Side-chain changes in a minibinder against a Bacillota DUF1893 domain-containing protein

A phenylalanine on a β-strand marks the binding site on the target, a DUF1893 domain-containing protein from Bacillota. Around it lie accessible backbone groups, basic side chains and the N-terminal helix. Every structure and outcome described here was predicted by computation, and none was measured.

Target sequence: MKDLELAKESLIQRDLTIAIAKEDKIIFTSTDKGIKPIYTAVLELKEDLRGASIADRVIGRAAAILCKYAGIRKLYTKLISDEAIKILENGSISFFYDESSPYIKNRDKTDMCPVEKLSQEVESPEELIQKISEFLDRMKQRA

Starting binder sequence: NKLEEFIDRAYRLSGGDPRLANPLRFIADEMRERGQLDGDFSTLREDYKAVVEGNPPESFPMNKKQARLALEVIDKLE

This is the structural model for those sequences.
């Protein structure tokens, strides 16, 4: 668990939303919220993520699918959704979490997170990546 | 090897319970990383017991519930 402990330590001590470690080094960090950081890491790092360890504040169904697609080996999160657990149990990732919840809520905690809802319509990582791309483009147009 | 035989046996004895897939996996990972392919679980048992007792190793990612389950799984592997 050496890389995973490094990633978790960085997540907590540096107050990050995500930290990824591989071969005794941190290879990706972010403080941005939502799906964008893990989505960005998957697209930019590609094969460099294979066998990496990830620490993330919140893992929902979409993030779990992306982690499997990227070939992540170990995962820690503060909060995991029940759907993410199902995805990860049916794979090869060793995962750990502080707390679980039936689903990941939006920022106001009034409804399900938009990406969590979107992920329920999808089973393939390729389709999910396309839908996340479209979602992020819509958010840029509204800004 | 003996470790893979232990893991396969435990999974079959559990009836393929999906809740055990993760603990079996992370136990196997740790044993491989420590080079303990012959199934000496004593060091892992000590670490998981420390978590259950409220004294986790620094930055150890496991919660108490996962550690208790892992100890139960190790008991089935032996």

The 78-residue binder met the target through its second helix, a long loop and its fourth helix. Each variant was made from, and compared with, the parent sequence, meaning the best design up to that point.

(1) The binder received leucine in place of Pro61 and phenylalanine in place of Met62. Both original loop residues lay against target Phe96, and the proline also touched target Met1, Leu4 and Tyr76. With these changes, predicted binding was severely compromised. Both replacements kept target Phe96, but Leu61 lost target Tyr76 and binder Phe60 left target Met1. Two bulkier neighbours may have crowded the loop.

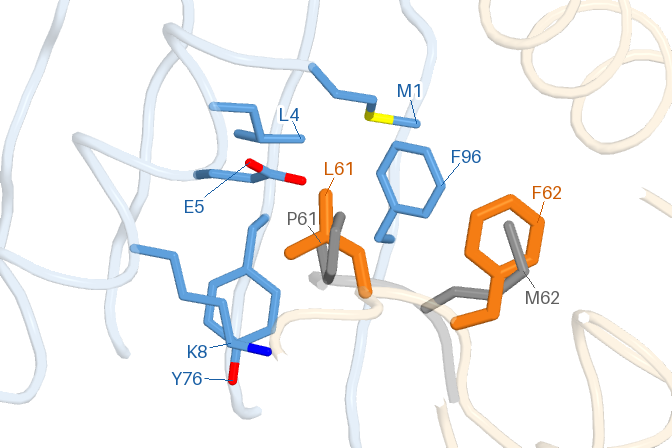
Leucine at 61 and phenylalanine at 62 near target Leu4, Tyr76 and Phe96, with old side chains gray, new ones orange and target residues blue. Only one of the repeated predictions is pictured each time, with dashes for its possible hydrogen bonds; the text counts only contacts that most of the models share.

(2) Aspartate in place of Arg25 accompanied leucine in place of Phe26. The arginine had hydrogen-bonded to the backbone of target Gly91 and Ile93, and the phenylalanine had rested on target Phe96. The pair greatly weakened the modelled interaction. Leu26 touched target Ser94 and Phe96, but Asp25 made no lasting contact, plausibly because a short carboxylate cannot donate hydrogen bonds to backbone carbonyls.

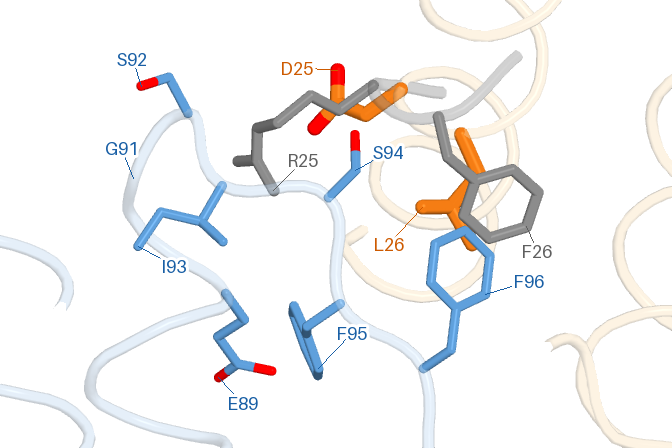
Aspartate at 25 and leucine at 26 beside target Gly91, Ile93 and Phe96.

(3) This variant had serine in place of Asn22, which hydrogen-bonded to the backbone of target Phe95, and glutamine in place of Glu33, which bound the backbone of target Met1 and paired with target Lys74. It was predicted to be a far weaker binder than the parent sequence. No reliable binding arrangement emerged, so contacts could not explain the loss.

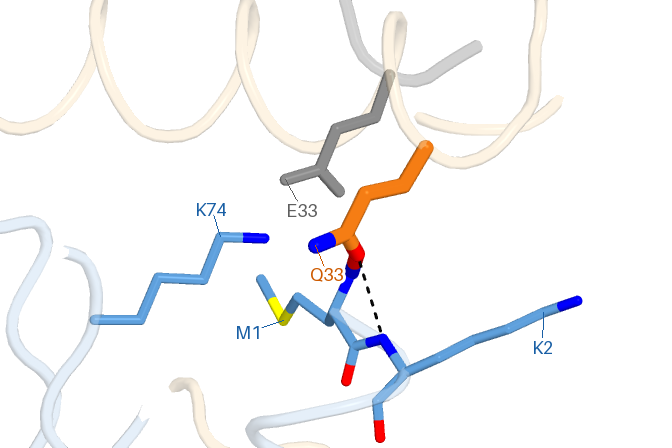
Glutamine at 33 with target Met1, Lys2 and Lys74.

(4) Glutamine was put in place of both Asn22 and Arg25, which held the target backbone at Phe95, Gly91 and Ile93, and methionine in place of Phe60, which touched target Met1. The combination was predicted to be highly detrimental. Gln22 bonded to target Ile93 instead of Phe95, Gln25 bonded to target Ser92 and Ile93, and Met60 left target Met1. Side-chain length may determine which backbone groups can be reached.

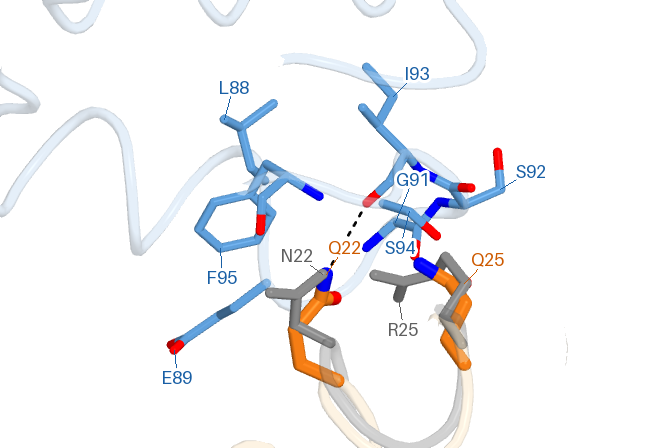
Glutamines at 22 and 25 along target Gly91 to Phe95.

(5) The changes were alanine in place of Glu33, the partner of target Met1 and Lys74, and leucine in place of Pro61, which touched target Met1, Leu4, Tyr76 and Phe96. The computed verdict was a roughly equivalent binder. Ala33 made no persistent contact, while Leu61 settled against target Leu4, Lys8 and Phe96. Either the salt bridge was dispensable or the leucine compensated. Its tolerance here cast suspicion on Phe62 in variant 1.

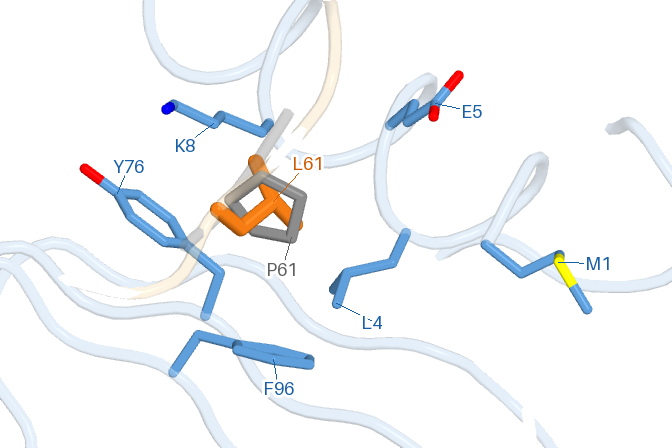
Leucine at 61 among target Leu4, Lys8 and Phe96.

(6) Alanine in place of Glu30 was combined with glutamate in place of Arg32. Glu30 had hydrogen-bonded to the backbone of target Met1, and Arg32 had sat near the like-charged target Arg73. The variant was expected to bind less avidly than the parent sequence. Neither replacement engaged the target, and binder Arg25 lost its bond to target Ile93. Relieving the repulsion apparently did not offset these losses.

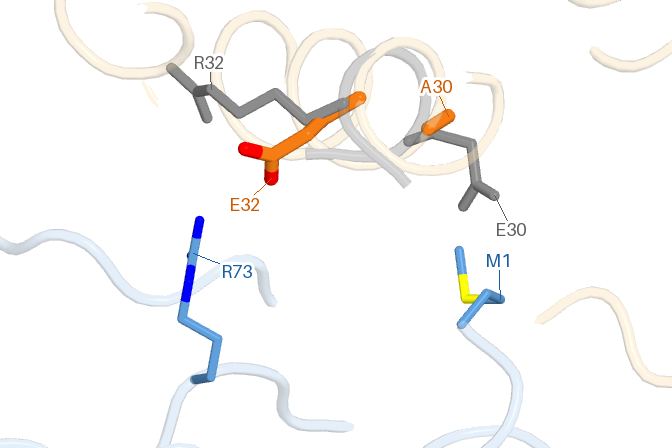
Alanine at 30 and glutamate at 32 with target Met1 and Arg73.

(7) The binder carried isoleucine in place of Asn22, which bonded to target Phe95, and tyrosine in place of Glu33, which engaged target Met1 and Lys74. With both changes, binding was predicted to suffer greatly. Ile22 lay against target Glu89 and Phe95, Tyr33 only grazed the target's N-terminus, and binder Gln66 lost its backbone bonds to target Phe95 and Tyr97. Isoleucine's side chain cannot hydrogen-bond, which may have loosened the hold on this strand.

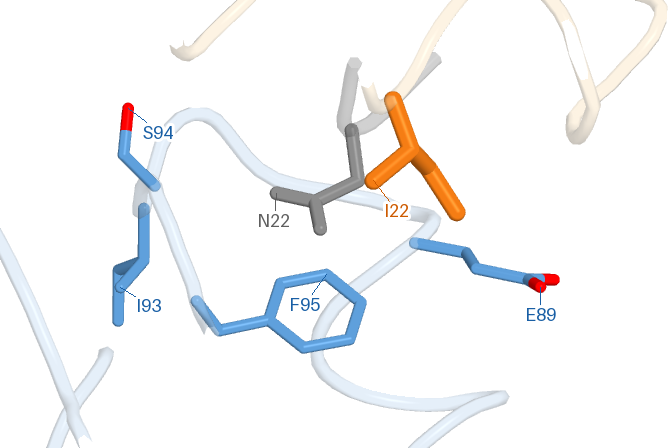
Isoleucine at 22 near target Glu89 and Phe95.

(8) Aspartate in place of Glu30 and asparagine in place of Glu33 shortened two residues that bonded to target Met1, the latter also pairing with target Lys74. Together they sharply weakened the predicted interaction. The complex could not be modelled with confidence, leaving the cause unclear. Both new residues form helices less readily than glutamate, which may have contributed.

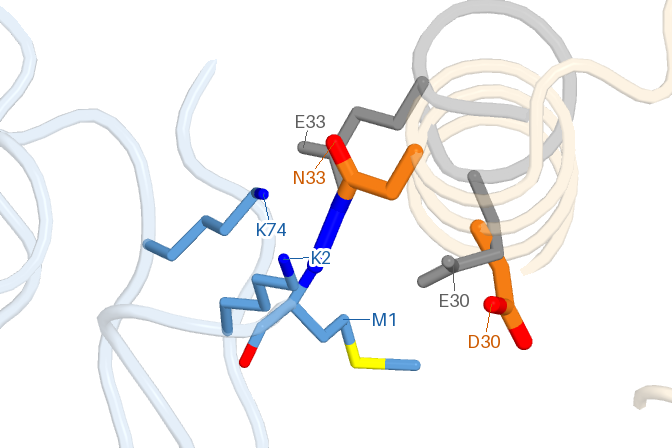
Aspartate at 30 and asparagine at 33 with target Met1, Lys2 and Lys74.

(9) Lysine was introduced in place of Tyr11, which had no stable target contact, and phenylalanine in place of Pro61, which touched target Met1, Leu4, Tyr76 and Phe96. This variant was predicted to be a stronger binder and became the parent sequence. Phe61 spread across target Met1, Leu4, Glu5, Lys8 and Phe96, and binder Ser59 gained a hydrogen bond to target Glu5. Fuller coverage of this patch was a plausible cause, although Lys11, still out of contact, may have helped indirectly.

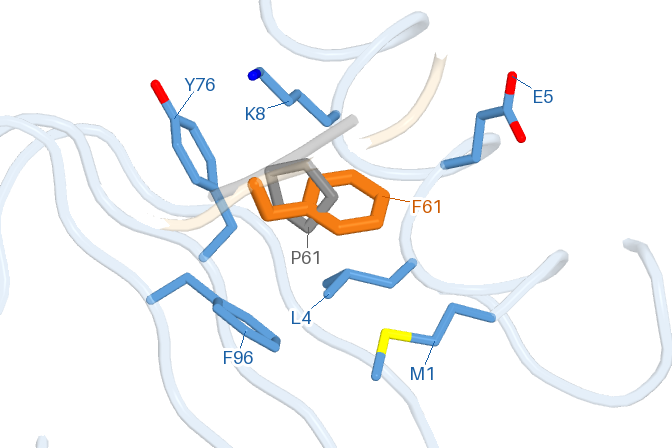
Phenylalanine at 61 with target Met1, Leu4, Glu5, Lys8 and Phe96.

(10) The changes were phenylalanine in place of Pro18, histidine in place of Arg19 and valine in place of Phe61. The first two positions had brushed target Glu89, while Phe61 spanned the target's N-terminal helix and Phe96. The set was computed to be strongly detrimental. Phe18 and His19 made no lasting contact, and Val61 lost target Met1 and Lys8. Valine may have underfilled the patch, or removing the proline may have disturbed the binder's second helix.

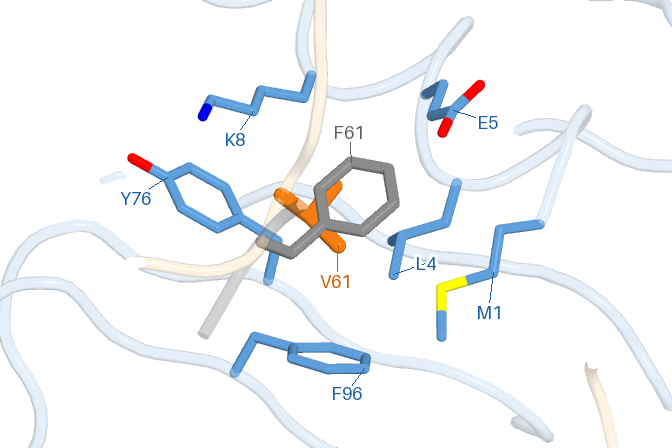
Valine at 61 near target Leu4, Glu5 and Phe96.

(11) This variant had glutamate in place of Asp47, leucine in place of Phe61 and glutamine in place of Glu78. Only Phe61 had steadily touched the target, at its N-terminal helix and Phe96. The predicted verdict was an improved binder, and all three changes joined Lys11 in the parent sequence. Leu61 contacted target Leu4, Lys8 and Phe96, and binder Glu30 and Glu33 formed salt bridges with target Lys2. Glu47 and Gln78 stayed off the interface. The new ion pairs may have helped, but no single change could be credited.

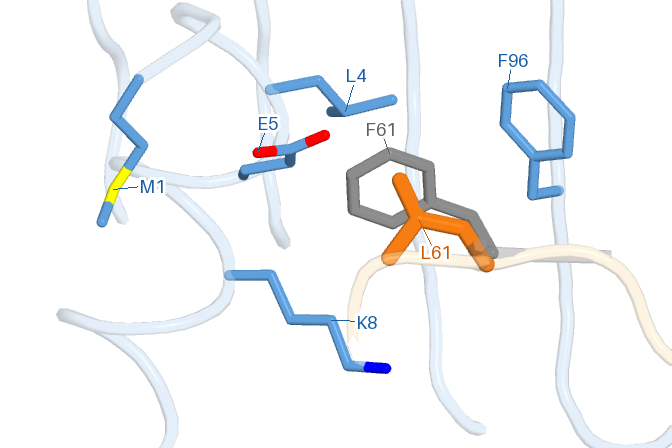
Leucine at 61 with target Leu4, Lys8 and Phe96.

(12) Aspartate went in place of Asn22, which bonded to target Phe95, and glutamine in place of Glu30, now paired with target Lys2. The variant was expected to bind far less avidly than the parent sequence. Asp22 shifted to target Glu89 and the backbone of target Asn90, Gln30 touched target Met1, and both salt bridges to target Lys2 disappeared. Aspartate lacks asparagine's hydrogen-bond donor, which may explain its departure from the strand.

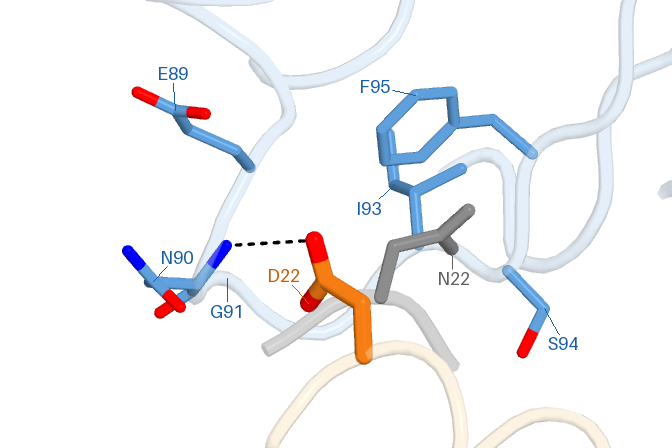
Aspartate at 22 near target Glu89, Asn90 and Phe95.

(13) Isoleucine was put in place of both Leu24, which had no regular target contact, and Phe26, which rested on target Phe96. With these changes, modelled binding was compromised. Ile26 kept that contact and Ile24 made none, but binder Arg25 lost backbone bonds to target Leu88 and Ile93, and binder Gln66 lost its bond to target Tyr97. Two β-branched residues flanking Arg25 may have altered its seating.

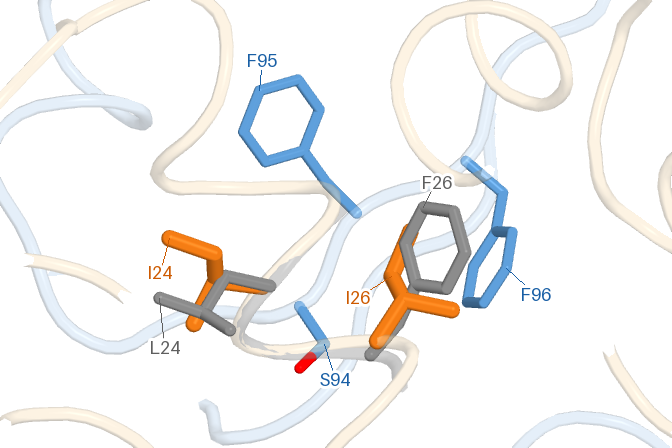
Isoleucines at 24 and 26 with target Ser94, Phe95 and Phe96.

(14) Valine in place of Phe26 and phenylalanine in place of Met62 altered two residues that lay against target Phe96. The pair weakened the predicted interaction. Both replacements still touched that ring, and Val26 added target Ser94, but the salt bridges to target Lys2 were lost. Redistributing bulk around the ring may have shifted the binder.

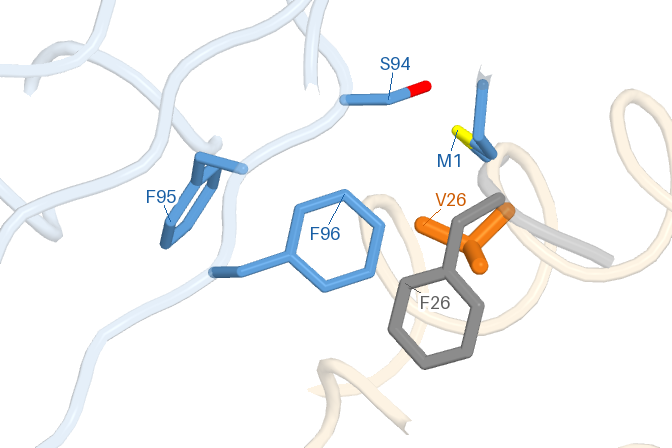
Valine at 26 beside target Ser94 and Phe96.

(15) The binder received isoleucine in place of Phe26, alanine in place of Glu46 and leucine in place of Lys76. Only Phe26 had consistently touched the target, at Phe96. In predicted binding, the variant differed little from the parent sequence, which was retained. Ile26 kept target Phe96, the other two made no contact, and binder Gln66 lost its bond to target Tyr97. Isoleucine thus seemed tolerable at 26, implicating Ile24, or the pairing, in variant 13.

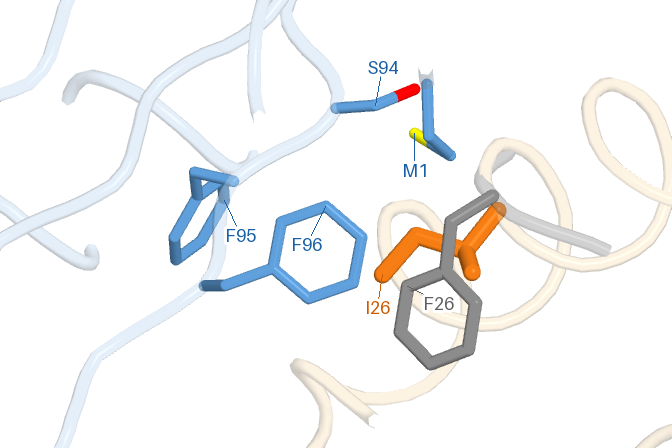
Isoleucine at 26 beside target Phe96.

(16) Threonine in place of Arg25 accompanied glutamine in place of Asp29. The arginine had bonded to the backbone of target Leu88, Glu89, Gly91 and Ile93, and the aspartate had engaged target Arg73, Lys74 and Ser94. The changes were predicted to be very detrimental. Thr25 merely touched target Ser92, while Gln29 kept the hydrogen bond to target Ser94 but lost the salt bridge to target Arg73. Lost reach and lost charge probably both mattered.

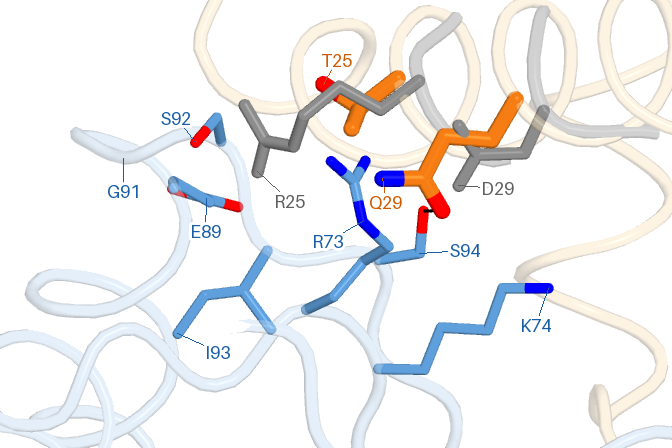
Threonine at 25 and glutamine at 29 with target Arg73, Ser92 and Ser94.

(17) The changes were arginine in place of Glu33, which paired with target Lys2 and Lys74, and phenylalanine in place of Leu61, which touched target Leu4, Lys8 and Phe96. The computed verdict was a badly impaired binder. Phe61 made broad contact, but Arg33 only skimmed target Met1, and binder Glu30 lost target Lys2. Since Phe61 had been accommodated in variant 9, a positive charge facing the target's lysines was the likelier cause.

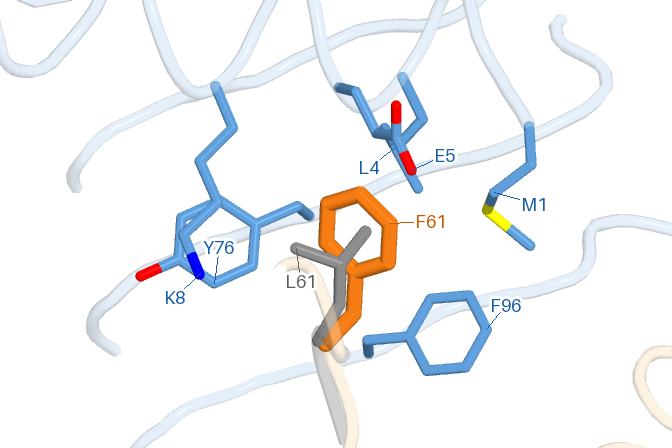
Phenylalanine at 61 among target Met1, Leu4, Lys8, Tyr76 and Phe96.

(18) This variant had asparagine in place of Arg25, glutamate in place of Leu61 and isoleucine in place of Met62. Arg25 had gripped the target backbone between Leu88 and Ile93, and the other two had covered target Phe96. It was expected to bind much less avidly than the parent sequence. Asn25 kept target Gly91 and Ile93 but lost Leu88 and Glu89. Ile62 stayed on target Phe96, while Glu61 left target Leu4 and paired with target Lys8. That salt bridge apparently could not make up for shorter reach and poorer hydrophobic cover.

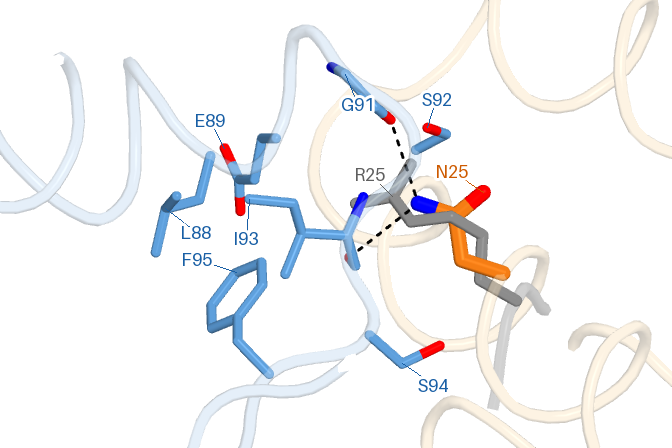
Asparagine at 25 along target Leu88 to Phe95.

(19) Serine went in place of Glu33, glutamine in place of Met62 and valine in place of Gln66. These had engaged, respectively, target Lys2 and Lys74, target Phe96, and the backbone of target Phe95 and Tyr97. With all three changes, predicted binding was heavily compromised. No dependable model of the complex resulted, so the cause remained unassigned, although valine could not have reproduced glutamine's side-chain hydrogen bonds.

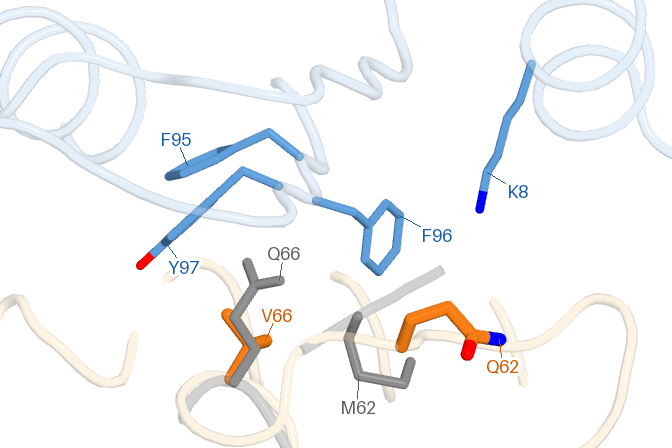
Glutamine at 62 and valine at 66 near target Phe95, Phe96 and Tyr97, with the variant laid onto the parent's pose.

The best design overall was variant 11, with lysine in place of Tyr11, glutamate in place of Asp47, leucine in place of Pro61 and glutamine in place of Glu78. It was predicted to bind better than the starting design, and its interface was modelled with confidence.

Final binder sequence: NKLEEFIDRAKRLSGGDPRLANPLRFIADEMRERGQLDGDFSTLREEYKAVVEGNPPESFLMNKKQARLALEVIDKLQ

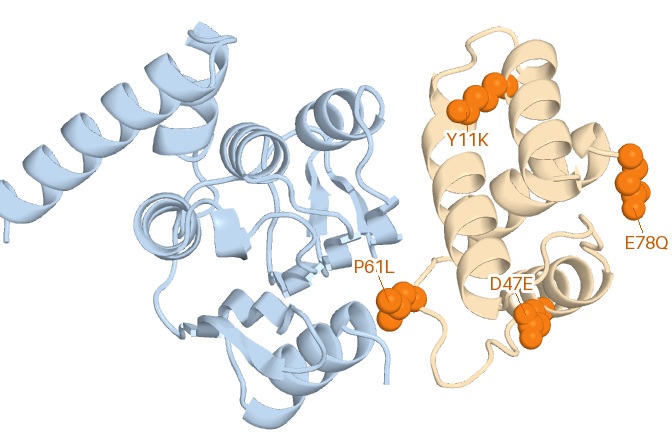
The final complex, with the target pale blue, the binder pale orange and side chains that differ from the start as orange spheres.

The predictions favored a binder that hydrogen-bonded to the target's backbone, covered its Phe96 and complemented its positive charges, although changes always came in groups, so individual roles remained inferences. The backbone was best served by a long donor, arginine, at binder position 25, and by the amides of Asn22, Asn63 and Gln66 along target Phe95 and Tyr97. Around target Phe96, the models favored hydrophobic residues: phenylalanine or perhaps isoleucine at 26, leucine or phenylalanine at 61, and methionine at 62. Acidic residues suited the basic surface, with binder Asp29 facing target Arg73, Glu30 facing target Lys2, and Glu33 facing target Lys2 and Lys74, although alanine at 33 was tolerated in one variant. The predictions argued against replacing binder Asn22, shortening Arg25, removing the charge at 29 or 30, and introducing a positive charge at 33, valine or glutamate at 61, or phenylalanine at 62.